Student: The target is the RQC P-site tRNA stabilizing factor from the Terrabacteria group: MRLDKFLKVSRIIKRRTIANQACDQGRVKINGRVAKAAAEVKAGDVLEIQFGDRVMRYQILQVVESPSKEQVSELYKVI

The starting binder is this nanobody: ELQLVESGGGLVQAGGSLTVSCAASGDISSFFSMGWSRQAPGKERELVAEIFFVGGLEYADTVKGRFTISRDNAKNTLYLQMNSLKPEDTAMYYCAASGHVYGFSDADHWGQGTQVTVSG

How does it sit on the target?

Tutor: Every structure and outcome here is computed, and none is measured. I number each chain sequentially, without an antibody scheme.

In the binder's CDR2, Phe52, Phe53 and Val54 gather around Ile18 on a target helix, while Glu50 and Glu58 form salt bridges with target Arg15. In CDR1, Phe32 rests on target Ile13, Lys14 and Ile18. CDR3 reaches target Arg11, Arg54, Met56 and Tyr76.

Student: Is Ser98Asp, in CDR3, a gain-of-affinity replacement?

Tutor: No, predicted affinity is about the same. Serine grazes target Lys14, and aspartate forms a salt bridge with it, perhaps earning no more than it costs to shed water. The start remains the parent, meaning the best design so far.

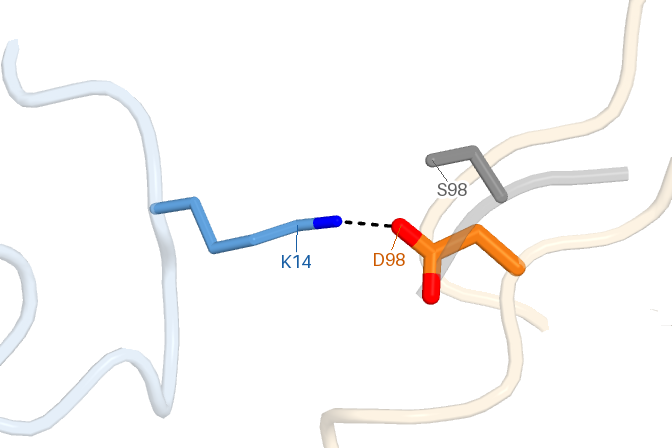
Ser98Asp beside target Lys14, with the old side chain gray, the new one orange and the target blue. Only one of the repeated predictions is pictured each time, with dashes for its possible hydrogen bonds; the text follows the consensus of the predictions, so the two can differ.

Student: Does the Gly56Ala variant, changed in CDR2, lose affinity?

Tutor: No, it is predicted to gain affinity. Glycine has no stable contact, whereas alanine brushes target Ile18 and Gln21, though binder Tyr102 leaves target Met56. The methyl group may extend the hydrophobic patch or steady the loop. Ala56 joins the parent.

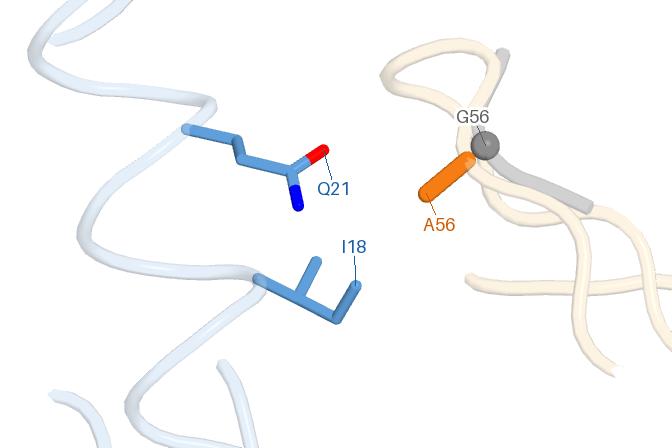
Gly56Ala with target Ile18 and Gln21.

Student: Is binding gained or reduced with Val54Asp?

Tutor: Greatly reduced, by prediction. Valine lies against target Ile18, Gln21, Ala22 and Gln25, and its backbone hydrogen-bonds to Gln25. The aspartate variant cannot be placed reliably, plausibly because burying a charge against this helix is costly. Valine stays.

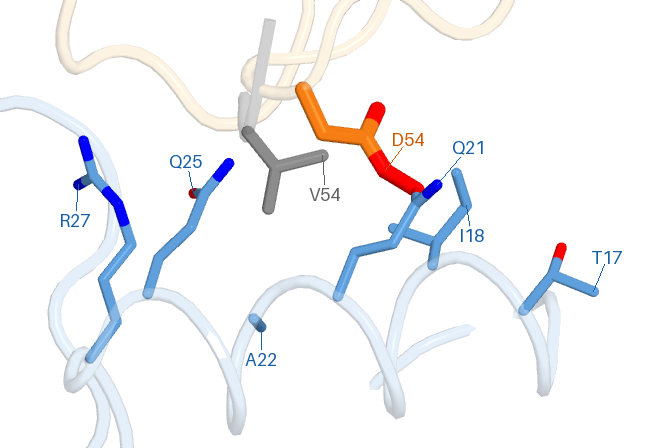
Val54Asp with target Ile18, Gln21, Ala22 and Gln25.

Student: What does Phe31Tyr, in CDR1, do to the interaction?

Tutor: Nothing notable; the modelled interaction holds. Phenylalanine has no consistent partner, and tyrosine only skims target Arg54, while binder Phe53 loses its packing against target Ile18. The parent stands.

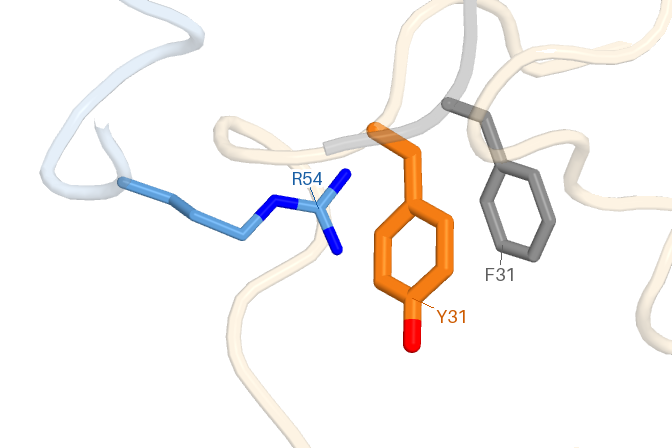
Phe31Tyr with target Arg54.

Student: Does Val54Tyr improve affinity?

Tutor: No, it sharply reduces predicted affinity. Valine's fit against the target helix gives way to no dependable pose. Tyrosine is probably too bulky, so together with aspartate it suggests a site suited to something small and nonpolar. Valine stays again.

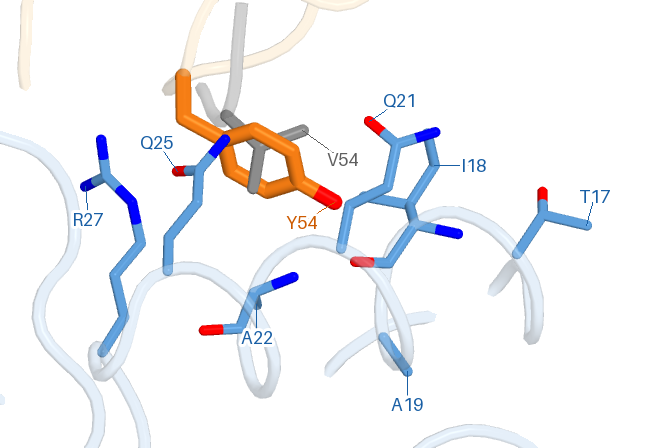
Val54Tyr laid onto the parent's pose, with target Ile18, Gln21, Ala22 and Gln25.

Student: Does the Glu58Asp variant lose affinity?

Tutor: No, computed affinity is preserved. The shorter acid still pairs with target Arg15, so either length seems to serve. Binder His100 loses a hydrogen bond to target Arg54, and the parent keeps glutamate.

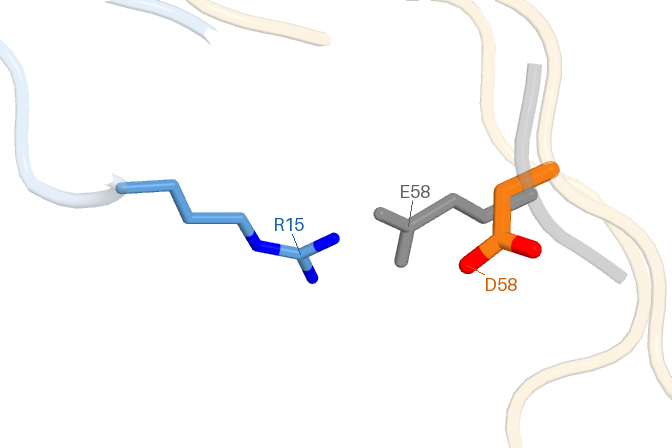
Glu58Asp with target Arg15.

Student: Is binding gained or reduced with Phe32Leu?

Tutor: Neither; predicted binding is much the same. Leucine keeps target Ile13 but loses Ile18. Hydrogen bonds from binder Ser30 and His100 disappear, while Asp27 and Tyr102 engage target Arg54 and the Val101 backbone bonds to target Tyr58. These exchanges may cancel out, and Phe32 stays.

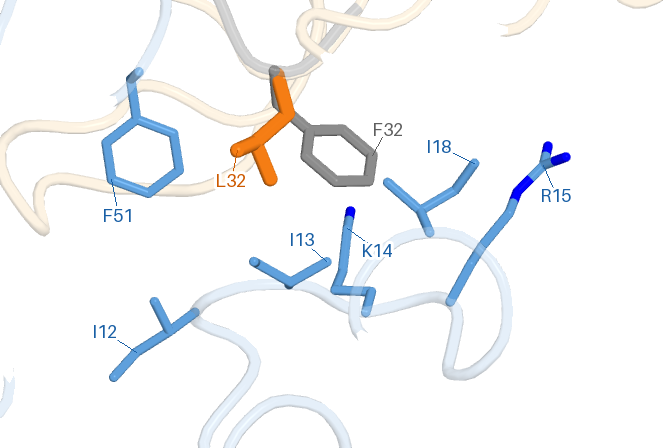
Phe32Leu with target Ile13, Ile18 and Phe51.

Student: Say what Phe52Ile does to the interaction.

Tutor: It loosens the modelled interaction. The ring covers target Arg15 and Ile18, but isoleucine reaches only Ile18. Binder Ser30 and His100 also lose hydrogen bonds, though Ser29 meets target Asp53. A flat aromatic face probably suits the arginine better, and the parent keeps it.

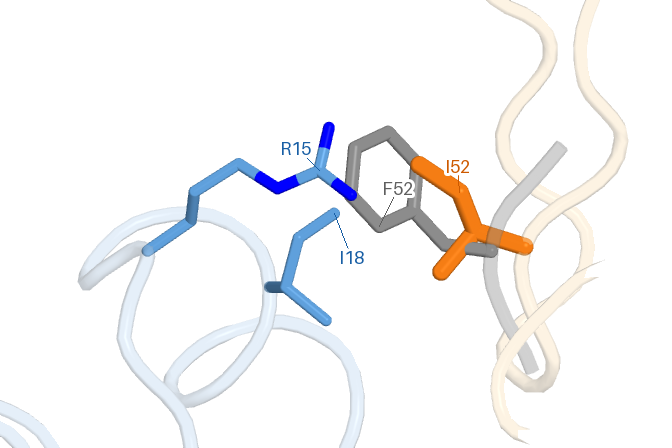
Phe52Ile with target Arg15 and Ile18.

Student: Do Ser29Asn and Ser30Trp in CDR1, with Val101Lys in CDR3, raise affinity?

Tutor: Yes, predicted affinity improves. Position 30 trades a hydrogen bond to the target's Phe51 backbone for tryptophan packing against Phe51, Arg54 and Met56. Position 29 stays in light contact around target Gly52, and position 101 shifts its faint contact from target Ile12 to Arg11 and Tyr76. Binder His100 loses its bond to Arg54. The broad indole ring may help, but no replacement is isolated here. All three are carried forward.

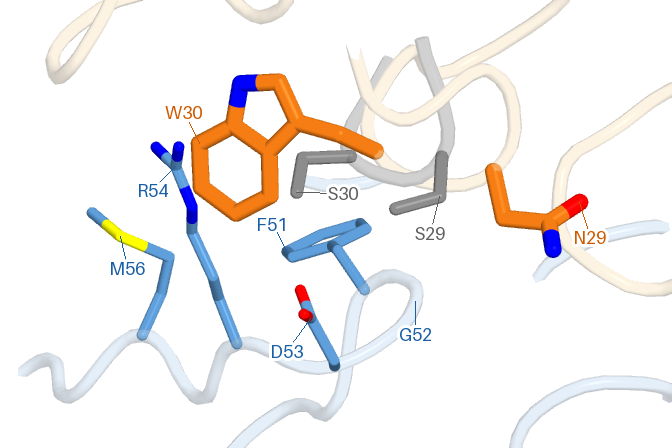
Ser30Trp and Ser29Asn with target Phe51, Gly52, Asp53, Arg54 and Met56.

Student: Does the variant with Gly99Leu and Lys101Asp, both in CDR3, lose affinity?

Tutor: No, it shows a large predicted gain. Gly99 only brushes target Lys14, whereas the Leu99 backbone hydrogen-bonds to target Arg54. Asp101 replaces lysine's glancing contacts by settling against target Lys14, with hydrogen bonds involving each residue's backbone. Binder Trp30 and Phe53 gain backbone bonds to target Arg54 and Arg27 respectively, while His100 leaves target Phe51.

An acid plausibly suits this basic stretch better than lysine does, but the credit belongs to the pair. Both enter the parent.

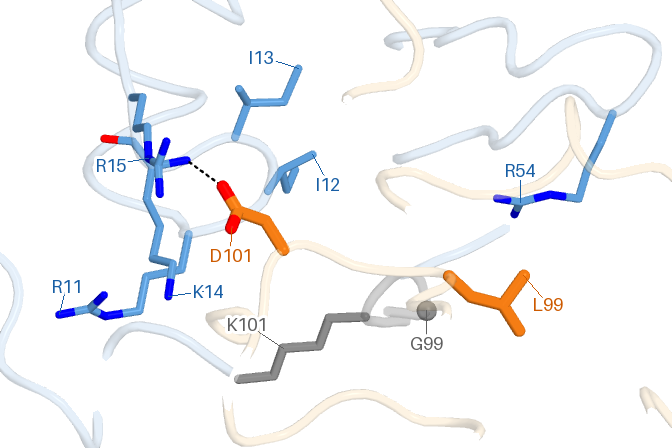
Lys101Asp and Gly99Leu with target Arg11, Lys14 and Arg54, the old binder laid onto the new pose.

Student: Is binding gained or reduced with Asn29Val, Trp30Asp and Phe32Ile together?

Tutor: Predicted binding is heavily reduced. Val29 loses asparagine's backbone bond to target Gly52. Asp30 gives up tryptophan's hold on target Asp53 and Arg54, merely grazing Phe51 and Met56, and Ile32 keeps target Phe51 but loses Ile13. Backbone bonds from binder Phe53, Leu99 and Asp101 also go, although Glu50 gains a salt bridge to target Arg15. Repulsion between Asp30 and target Asp53 could contribute, but the blame cannot be divided. None is kept.

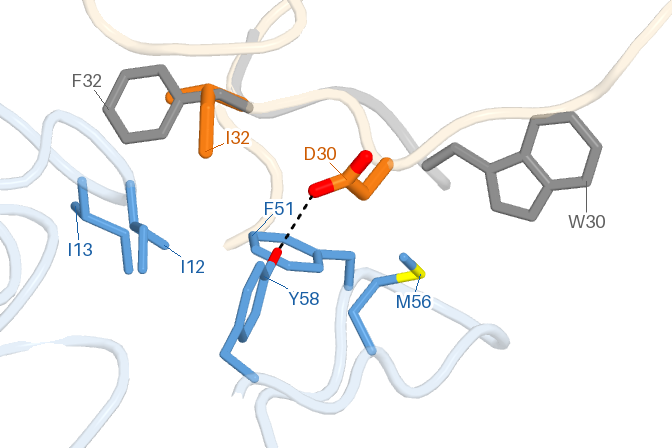
Trp30Asp and Phe32Ile with target Ile13, Phe51 and Met56, the old binder laid onto the new pose.

Student: What do Asn29Glu and Val54Lys do to the interaction?

Tutor: They loosen it greatly in the prediction. The parent's Asn29 bonds to target Gly52 and its Val54 fits the helix, but this variant has no trustworthy pose to compare. A long, charged lysine fits the pattern of poorly tolerated replacements at 54, though glutamate may also hurt. The parent stands.

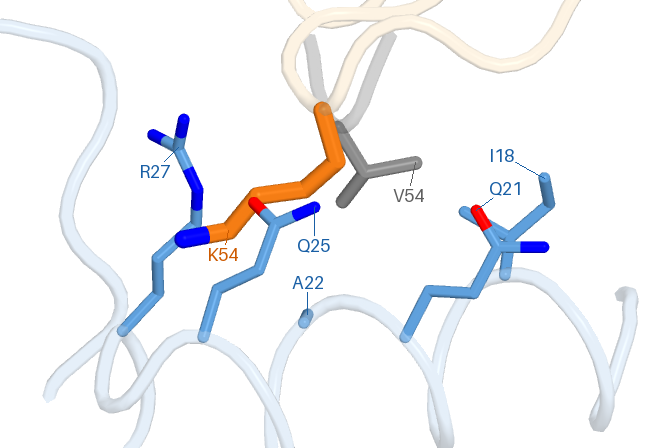
Val54Lys laid onto the parent's pose, with target Ile18, Gln21, Ala22 and Gln25.

Student: Is Trp30Ser a gain-of-affinity replacement?

Tutor: No, expected affinity is about unchanged. Tryptophan's hydrogen bonds to target Asp53 and Arg54 and its packing dwindle to light contacts with those residues and Phe51. The ring thus seems less important here than its contacts suggest. With no gain, Trp30 stays.

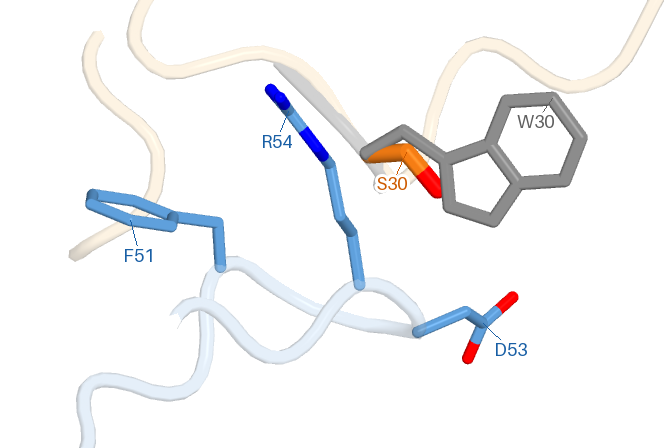
Trp30Ser with target Phe51, Asp53 and Arg54.

Student: Does the variant pairing Trp30Ser with Tyr102Arg, in CDR3, lose affinity?

Tutor: No, predicted affinity is preserved. Ser30 retains just the backbone bond to target Arg54, which needs no ring. Arg102 only skims target Lys14, where tyrosine has a backbone hydrogen bond. The parent is unchanged.

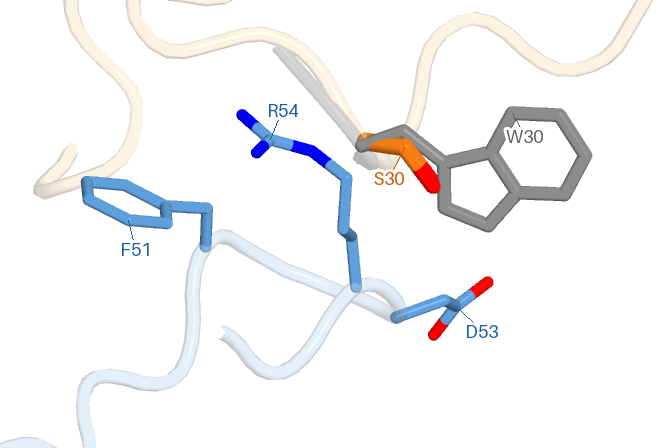
Trp30Ser in the paired variant, with target Phe51, Asp53 and Arg54.

Student: Is binding gained or reduced with Tyr102Val?

Tutor: Neither, by prediction. The backbone bond to target Lys14 again becomes a passing contact, suggesting that neither it nor the ring is essential. Valine is not adopted.

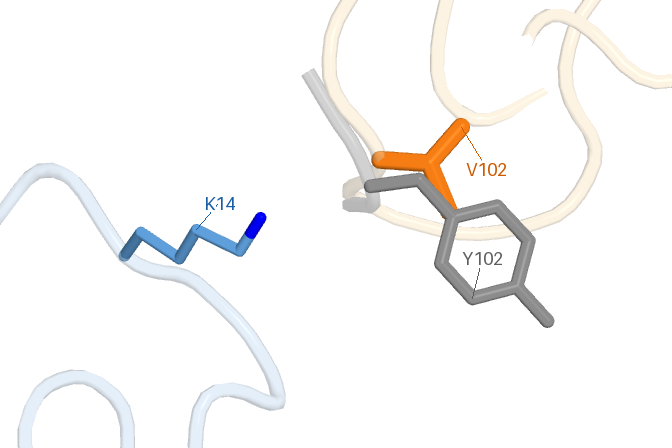
Tyr102Val with target Lys14.

Student: Say what Tyr102Arg alone does to the interaction.

Tutor: It tightens the modelled interaction. Like valine, arginine swaps the backbone bond for a light touch on target Lys14, so the contacts don't explain the gain. Since the version with Ser30 shows no benefit, Trp30 may matter in this setting. Arg102 joins the parent.

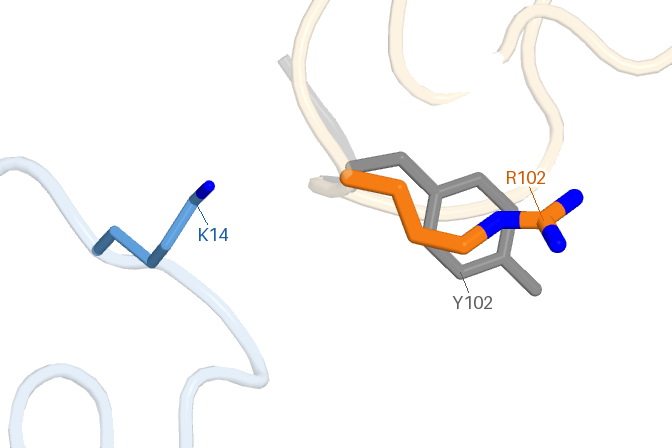
Tyr102Arg with target Lys14.

Student: Do Asn29Ser and Phe31Leu together raise affinity?

Tutor: No, they cut predicted affinity severely. In this parent, Asn29 nestles against target Gly52 and Asp53, bonding to Asp53 through both backbone and side chain; serine hardly reaches either residue. Leu31 loses phenylalanine's slight contacts with target Phe51 and Arg54. Binder Trp30 comes off Asp53, and both it and Leu99 lose their backbone bonds to Arg54. Either replacement could be unsettling the loop, and neither is kept.

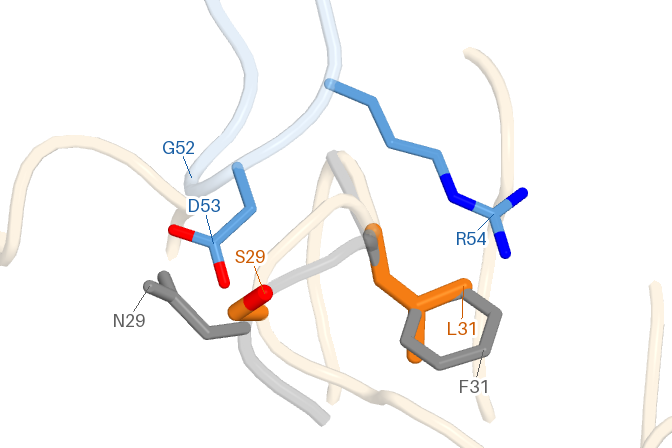
Asn29Ser and Phe31Leu with target Gly52, Asp53 and Arg54.

Student: Which design ranks best overall?

Tutor: The current parent, with this sequence: ELQLVESGGGLVQAGGSLTVSCAASGDINWFFSMGWSRQAPGKERELVAEIFFVGALEYADTVKGRFTISRDNAKNTLYLQMNSLKPEDTAMYYCAASLHDRGFSDADHWGQGTQVTVSG

Relative to the start, it carries Ser29Asn, Ser30Trp, Gly56Ala, Gly99Leu, Val101Asp and Tyr102Arg. Its predicted binding is far better, and its interface is modelled with confidence.

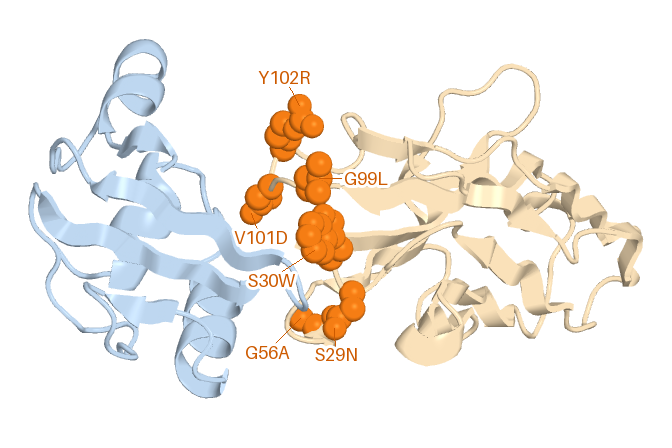
The final complex, with the target pale blue, the binder pale orange and side chains that differ from the start as orange spheres.

Student: What does this target want from a binder?

Tutor: The predictions favor a nonpolar CDR2 against the target helix: an aromatic ring at 52, Phe53 beside it, a compact valine at 54 and alanine over glycine at 56. Either acid at 58 can pair with target Arg15.

In CDR3, they favor Leu99 and Asp101 together, hydrogen-bonding to target Arg54 and Lys14, plus arginine at 102 when Trp30 is present. In CDR1, they favor keeping Asn29, Trp30 and Phe31 near the target's stretch from Phe51 to Arg54, with phenylalanine or leucine at 32 against target Ile13.

They argue against charge or bulk at 54, against losing the ring at 52, and against combined CDR1 replacements that strip away its hydrogen bonds. An extra salt bridge, as at 98, does not by itself promise better predicted binding.